Mutating a two-helix minibinder against a HEAT repeat protein

The starting design is a 69-residue minibinder that lays two helices against a HEAT repeat domain-containing protein from Pseudomonadota. All structures and binding effects described here are computed, with no laboratory measurements behind them.

Target sequence: MYNKFDTCISDFSHESEPGDYWYDCAILESTKILKQFDNNDWDLLLKQLNSKPVFWQKRLVECLDDLHNPYELEIILDLINTDDDDLFITCVDSLRFLNLSSLDNLKKDWLLSKIETLLGKASPPVKRILEGLIVKIN

Starting binder: SPPMTKPLRKAILKYAEIAAGKIAKIEQELEESGDYGNLEEYQQQIEAVRAAFEKRKEEVAQIHARLLQ

Folding the sequences together gives this model.
Amino acid sequence: MYNKFDTCISDFSHESEPGDYWYDCAILESTKILKQFDNNDWDLLLKQLNSKPVFWQKRLVECLDDLHNPYELEIILDLINTDDDDLFITCVDSLRFLNLSSLDNLKKDWLLSKIETLLGKASPPVKRILEGLIVKIN
Amino acid sequence: SPPMTKPLRKAILKYAEIAAGKIAKIEQELEESGDYGNLEEYQQQIEAVRAAFEKRKEEVAQIHARLLQ
Repeated sequence: MYNKFDTCISDFSHESEPGDYWYDCAILESTKILKQFDNNDWDLLLKQLNSKPVFWQKRLVECLDDLHNPYELEIILDLINTDDDDLFITCVDSLRFLNLSSLDNLKKDWLLSKIETLLGKASPPVKRILEGLIVKIN
Repeated sequence: SPPMTKPLRKAILKYAEIAAGKIAKIEQELEESGDYGNLEEYQQQIEAVRAAFEKRKEEVAQIHARLLQ
């Protein structure tokens, strides 16, 4: 299933804004493939994750679902260390709905500090995302 | 009512960001032009963007519902 997933999202990984077809349609197909992953598929994804382009990583995070999958939190906590603000915001959007009990105070402080640098430039929808994580951490 | 799916929430968020960007551009054009005699026309453009966003929200929800049948 990993190669099928990789093929599907790679078509939408050439730029930051993948277009309406991704959000209307392709995200659903890609998410269904991801839900069919076995442990070997997840292991391969994790081995390949940091070699993938940032836009691929963003499509992956957009496909991660709250289906009681322990890999979602692991992947998001790995990718959130990015220098790419769009990927960081995408990770924060998902993280605010997850159980954060495993985060130590050093990581929480790092997240809050980075959010503060972004708030001044954030559009209203992005500002709500960033503030949502602030509330959840505090 | 059933909870909003995560893919639908992601789609609506993206369309909200696009709408916010369009509104910000309209507001910047008004400020840079100094053409406050046409304020109503700029406000009408902003309301058109908001209406288009509300319509897009309904459309993507319907598309997702059909595809998830």

The binder's first helix runs past the target's Asp65, Asp93 and Tyr23 toward its Pro125. The second lies along the target helix bearing Asp24 and Leu28. Each mutant is built on, and compared with, the best design so far, called the working design.

Mutant 1. Valine 60 to glutamine changes a second-helix residue that rests against the target's Asp24. The mutant ranks far worse. Gln60 forms a hydrogen bond to Asp24, but the binder's Tyr15 loses its bond to that residue and His64 loses one to its backbone. The longer, polar side chain probably disrupts an already crowded site.

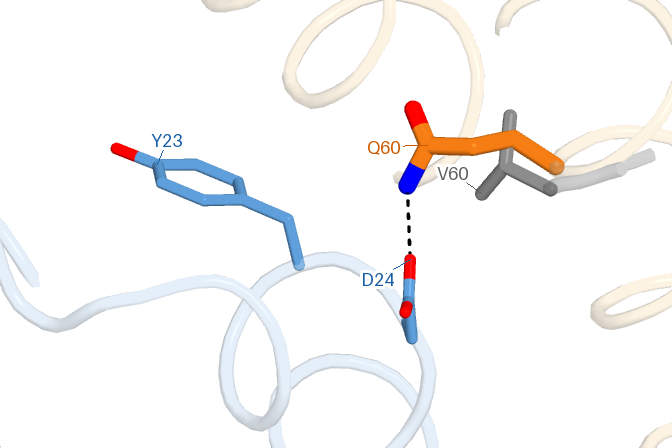
Valine 60 to glutamine near the target's Tyr23 and Asp24, with the old side chain in gray, the new one in orange and target residues in blue. Dashes in these pictures mark polar contacts in a single prediction; the text follows the consensus of the predictions, so the two can differ.

Mutant 2. Isoleucine 63, one turn along, also touches the target's Asp24 and here becomes proline. This is predicted to be strongly deleterious. Pro63 still reaches Asp24, but the binder's Pro7 and Tyr15 lose contacts. Proline cannot donate a backbone hydrogen bond, so it likely distorts the helix.

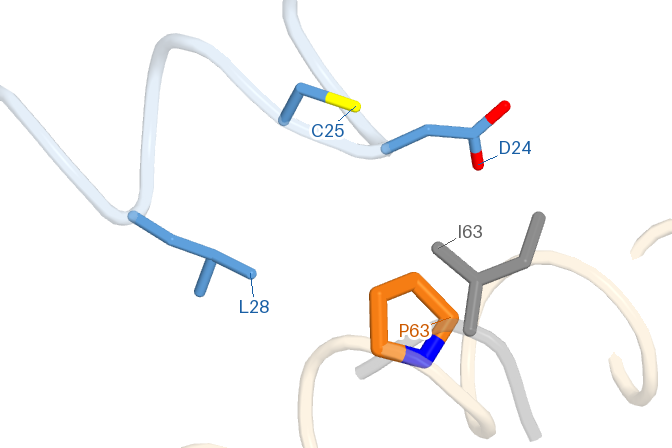
Isoleucine 63 to proline, with the target's Asp24, Cys25 and Leu28.

Mutant 3. In the first helix, lysine 14 to methionine replaces a residue that forms a salt bridge with the target's Glu17, leans on its Tyr23 and sits near its like-charged Lys58. The change is expected to reduce affinity. Met14 touches Glu17 and Tyr23 and avoids the repulsion, but apparently offers no polar interaction to make up for the salt bridge.

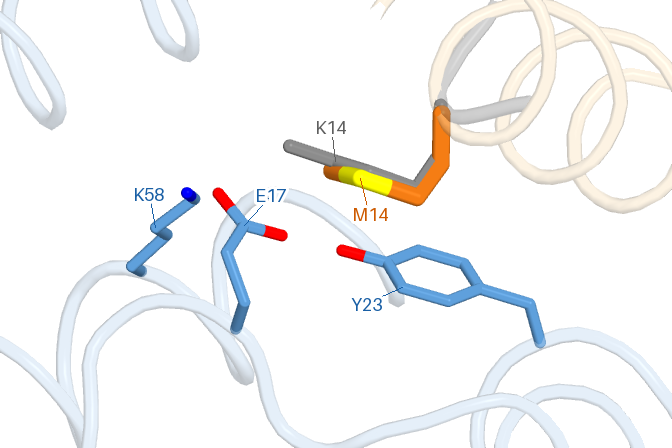
Lysine 14 to methionine, with the target's Glu17, Tyr23 and Lys58.

Mutant 4. The binder's own glutamate 17, which lies against the target's Val126, is changed to leucine. The result ranks worse. Leu17 contacts the target's Pro125 instead. Trading one nonpolar neighbor for another does not clearly explain the decline.

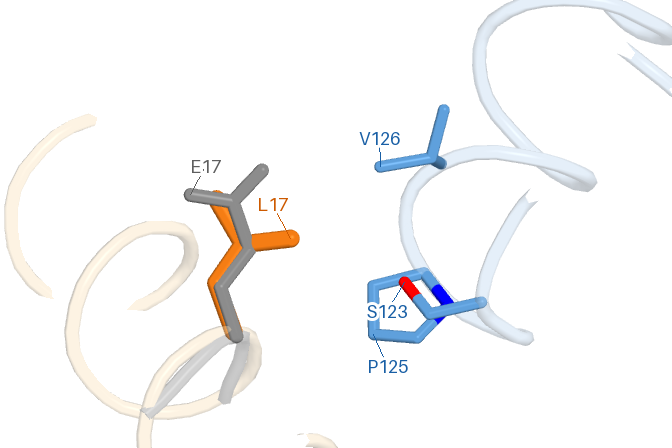
Binder glutamate 17 to leucine, with the target's Ser123, Pro125 and Val126.

Mutant 5. Arginine 56 to glutamate reverses a second-helix charge that pairs with the target's Asp24. The prediction is that this is harmful. The salt bridge disappears and Glu56 sits near the target's Asp20, so an attraction has probably become a repulsion.

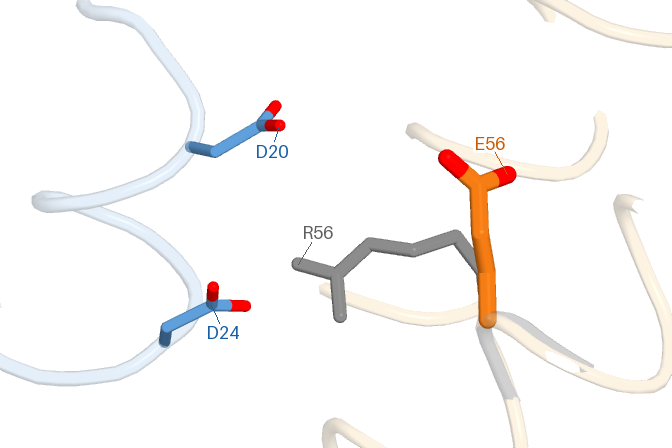
Arginine 56 to glutamate, with the target's Asp20 and Asp24.

Mutant 6. Histidine 64 to tyrosine alters a second-helix residue that hydrogen bonds to the backbone of the target's Tyr23 and Asp24 while resting against Asp24 and Leu28. It ranks far worse. The complex cannot be modelled reliably, so the new contacts are unknown. Tyrosine may be unable to reproduce the backbone bonds of the smaller ring.

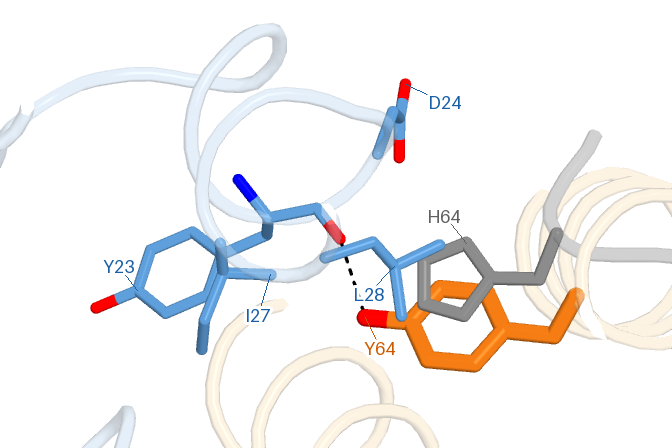
Histidine 64 to tyrosine, with the target's Tyr23, Asp24, Ile27 and Leu28.

Mutant 7. Alanine 11 faces the target's Tyr23 from the first helix and is changed to leucine. A large reduction in affinity is expected. Leu11 still meets Tyr23, but the binder's nearby Tyr15 shifts against the target's Asp20 and loses its bond to Asp24. There seems to be little room for extra bulk.

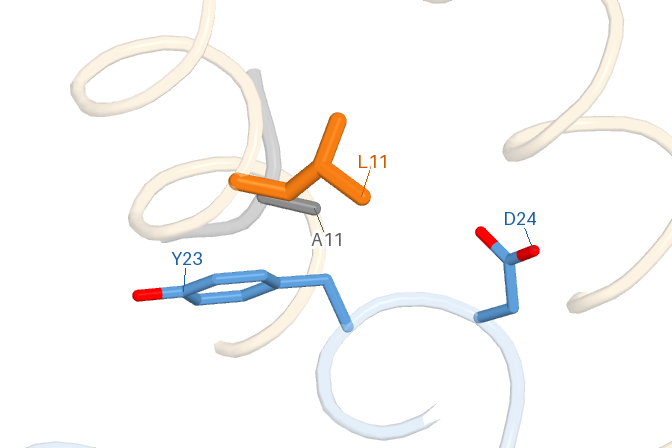
Alanine 11 to leucine, with the target's Tyr23 and Asp24.

Mutant 8. Near the end of the second helix, leucine 68 to valine shortens a side chain touching the target's Leu28. This ranks worse. The contact survives, though valine may cover Leu28 less fully and is generally less suited to helices.

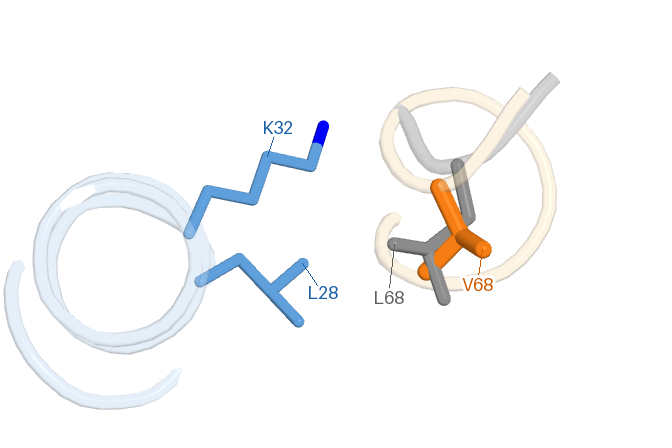
Leucine 68 to valine, with the target's Leu28 and Lys32.

Mutant 9. Isoleucine 63 to valine trims one carbon from a side chain lying against the target's Asp24. The effect is predicted to be deleterious. Val63 keeps the contact but presumably fills the space less well. The binder's Tyr15 also loses a bond to the target's Asp20 backbone.

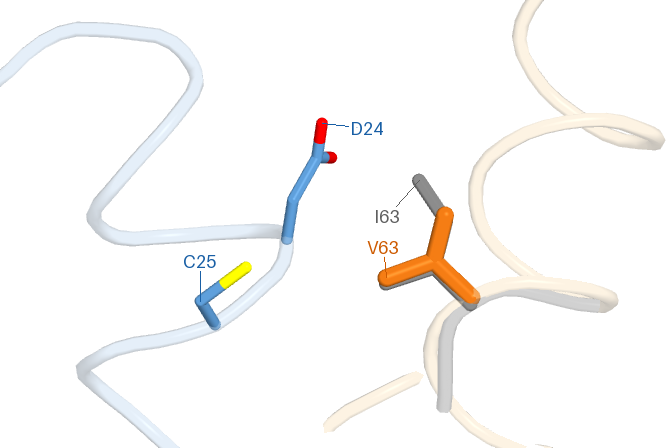
Isoleucine 63 to valine, with the target's Asp24 and Cys25.

Mutant 10. Lysine 6, early in the first helix, touches the target's Asp65 without forming a salt bridge, and becomes glutamine. The mutation is expected to enhance affinity and joins the working design. Gln6 keeps that contact, hydrogen bonds to Asp65 through its own backbone and reaches the target's Phe97. The binder's Pro7 and Lys10 gain contacts too, suggesting that this end of the helix settles more snugly.

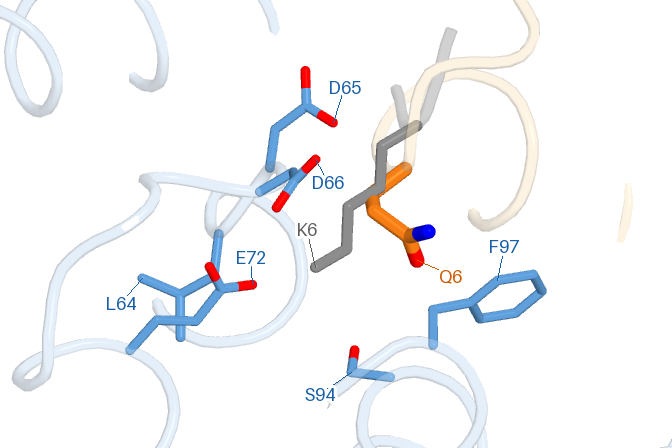
Lysine 6 to glutamine, with target residues including Asp65, Ser94 and Phe97.

Mutant 11. Tyrosine 15 to leucine replaces a first-helix residue that now hydrogen bonds to the target's Asp20 and Asp24 and rests against Asp20. The swap is predicted to be neutral, and Tyr15 stays. Leu15 makes no lasting contact with the target. Tyrosine's bonds may therefore be worth less than they appear, perhaps because water can satisfy those aspartates too.

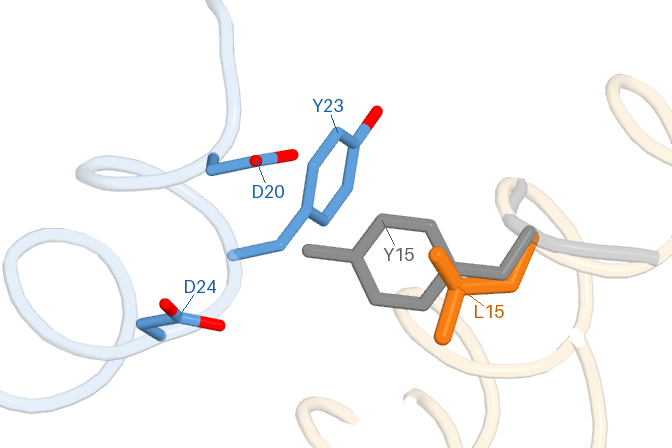
Tyrosine 15 to leucine, with the target's Asp20, Tyr23 and Asp24.

Mutant 12. Lysine 14, still paired with the target's Glu17 and close to its Tyr23 and Lys58, is changed to tyrosine. This mutant ranks better and becomes the working design, retaining Gln6. Tyr14 spreads across the target's Glu17, Gly19, Asp20 and Tyr23, and hydrogen bonds to both the backbone and side chain of Asp20. Unlike methionine, it plausibly repays the lost salt bridge with a broad ring and new polar bonds. The binder's Glu17 also gains a hydrogen bond to the target's Ser123 while leaving Val126.

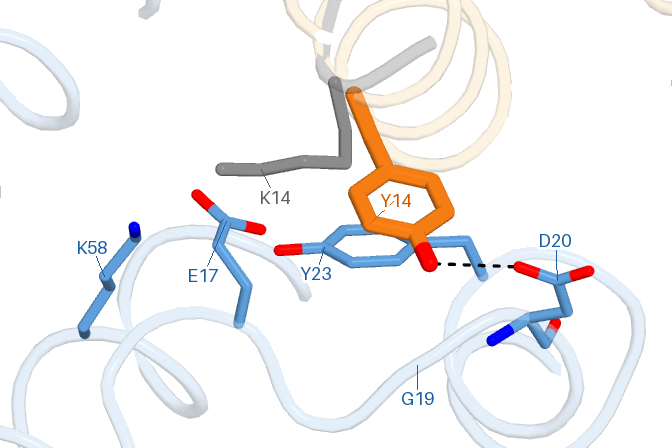
Lysine 14 to tyrosine, with the target's Glu17, Gly19, Asp20, Tyr23 and Lys58.

Mutant 13. Isoleucine 63 to phenylalanine puts a ring where isoleucine meets the target's Asp24. The ranking is essentially unchanged, so Ile63 remains. Phe63 keeps the contact, while the binder's His64 rests less closely on Asp24. This position seems to tolerate added bulk better than a smaller side chain.

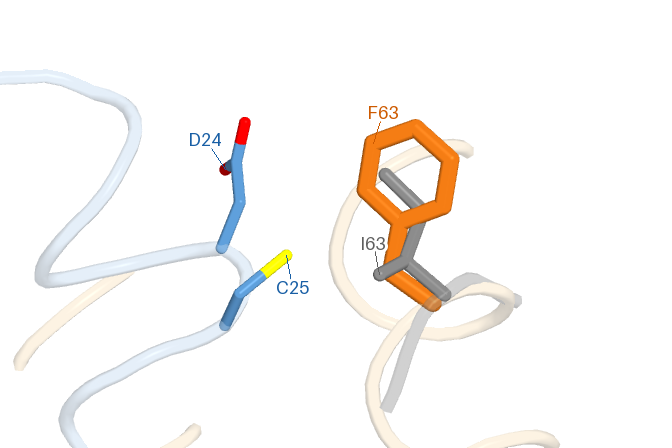
Isoleucine 63 to phenylalanine, with the target's Asp24 and Cys25.

Mutant 14. Alanine 11, opposite the target's Tyr23, now becomes glutamine. This is predicted to be very harmful. Gln11 keeps Tyr23 and adds a hydrogen bond to the target's Asp24, but the binder's Tyr14, Tyr15 and Val60 each lose a contact. With leucine also faring badly, size is the likely problem.

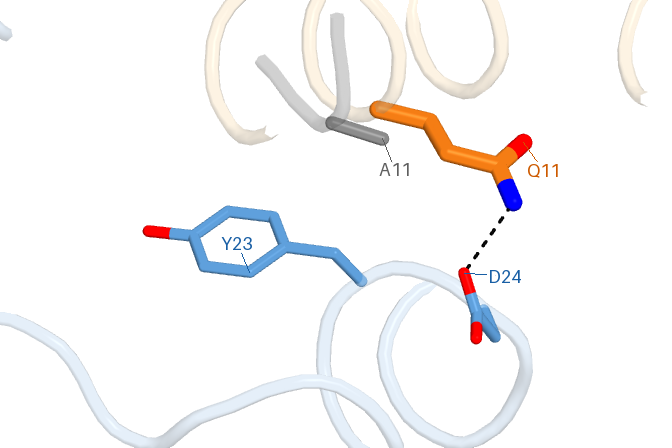
Alanine 11 to glutamine, with the target's Tyr23 and Asp24.

Mutant 15. Glycine 37 to glutamate changes a binder loop residue that lies away from the target. It is predicted to be harmless but brings no gain and is not kept. Glu37 also stays clear of the interface, which probably explains the lack of effect.

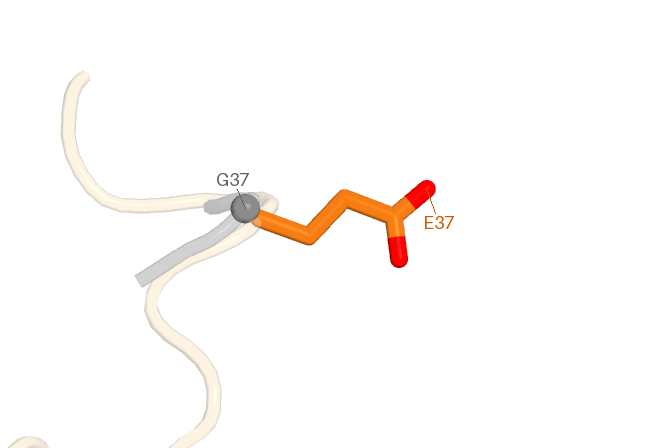
Glycine 37 to glutamate, with no target residue near enough to draw.

Mutant 16. Leucine 67 in the second helix touches the target's Cys25 and Leu28, and its backbone hydrogen bonds to the target's Lys32. Changed to phenylalanine, it ranks about the same, and leucine is retained. Phe67 lies against Leu28 and Lys32 but gives up Cys25 and the hydrogen bond, while the binder's Pro7 and Leu68 lose touch with Leu28. The larger ring may roughly offset what it displaces.

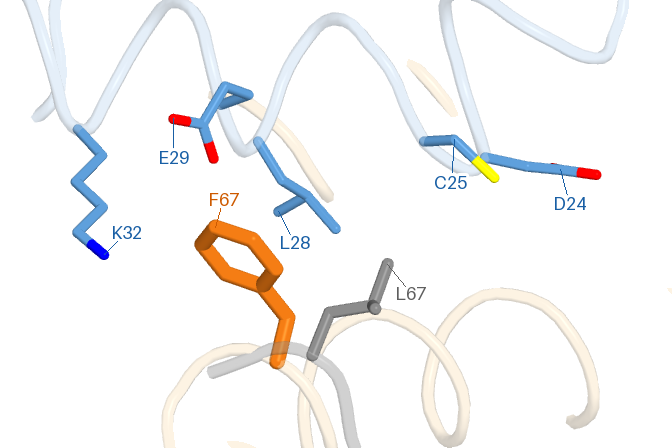
Leucine 67 to phenylalanine, with target residues including Cys25, Leu28 and Lys32.

Mutant 17. Histidine 64 to leucine replaces the ring that bonds to the target's Tyr23 and Asp24 backbone and touches Asp24 and Leu28. Affinity is expected to fall sharply. Leu64 retains only the Leu28 contact, and the binder's Lys10 shifts toward the target's Tyr23 and Ile27. Together with the tyrosine result, this suggests that histidine's particular hydrogen bonding helps position the binder.

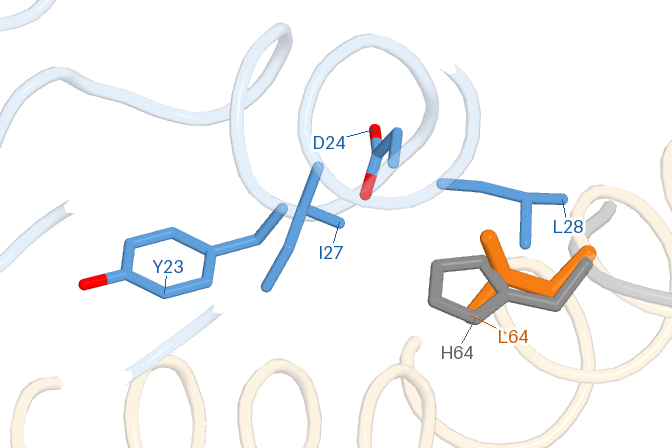
Histidine 64 to leucine, with the target's Tyr23, Asp24, Ile27 and Leu28.

The best design overall is mutant 12, which combines lysine 6 to glutamine with lysine 14 to tyrosine. It ranks far better than the start, and its interface is predicted with confidence.

Final binder: SPPMTQPLRKAILYYAEIAAGKIAKIEQELEESGDYGNLEEYQQQIEAVRAAFEKRKEEVAQIHARLLQ

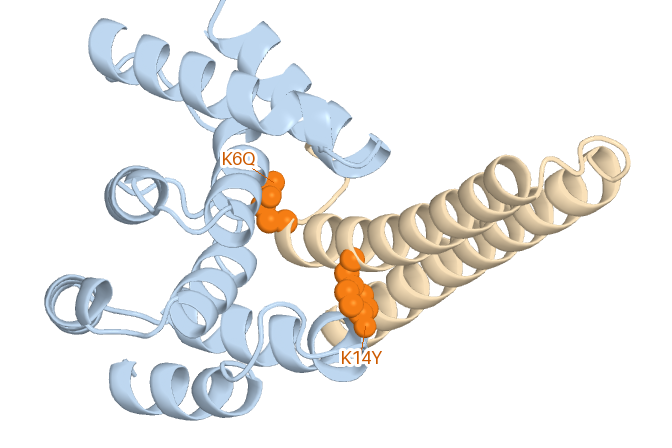
The final complex, with the target in pale blue, the binder in pale orange and the mutated side chains, Gln6 and Tyr14, as orange spheres.

Against this target, the predictions favor a close fit around its Tyr23, Asp24 and Leu28. That means histidine at binder position 64 for the backbone bonds, a tiny alanine at 11, a compact valine at 60 and a positive arginine at 56. Positions 63, 67 and 68 suit substantial hydrophobic side chains, with phenylalanine tolerated at the first two.

Along the first helix, the predictions favor glutamine at 6 beside the target's Asp65, tyrosine at 14 bonding to its Asp20, and glutamate over leucine at 17. The binder's Tyr15 and Gly37 appear replaceable. Its Lys10 pairs with the target's Asp93, and its Leu13, Ala16 and Ala20 cover the target's Ile129 and Pro125, though none of these was varied.

The changes predicted to be harmful, and so best avoided, are longer side chains at 11 or 60 even when they add a hydrogen bond, negative charge at 56, methionine at 14, proline at 63, valine at 63 or 68, and tyrosine or leucine in place of His64.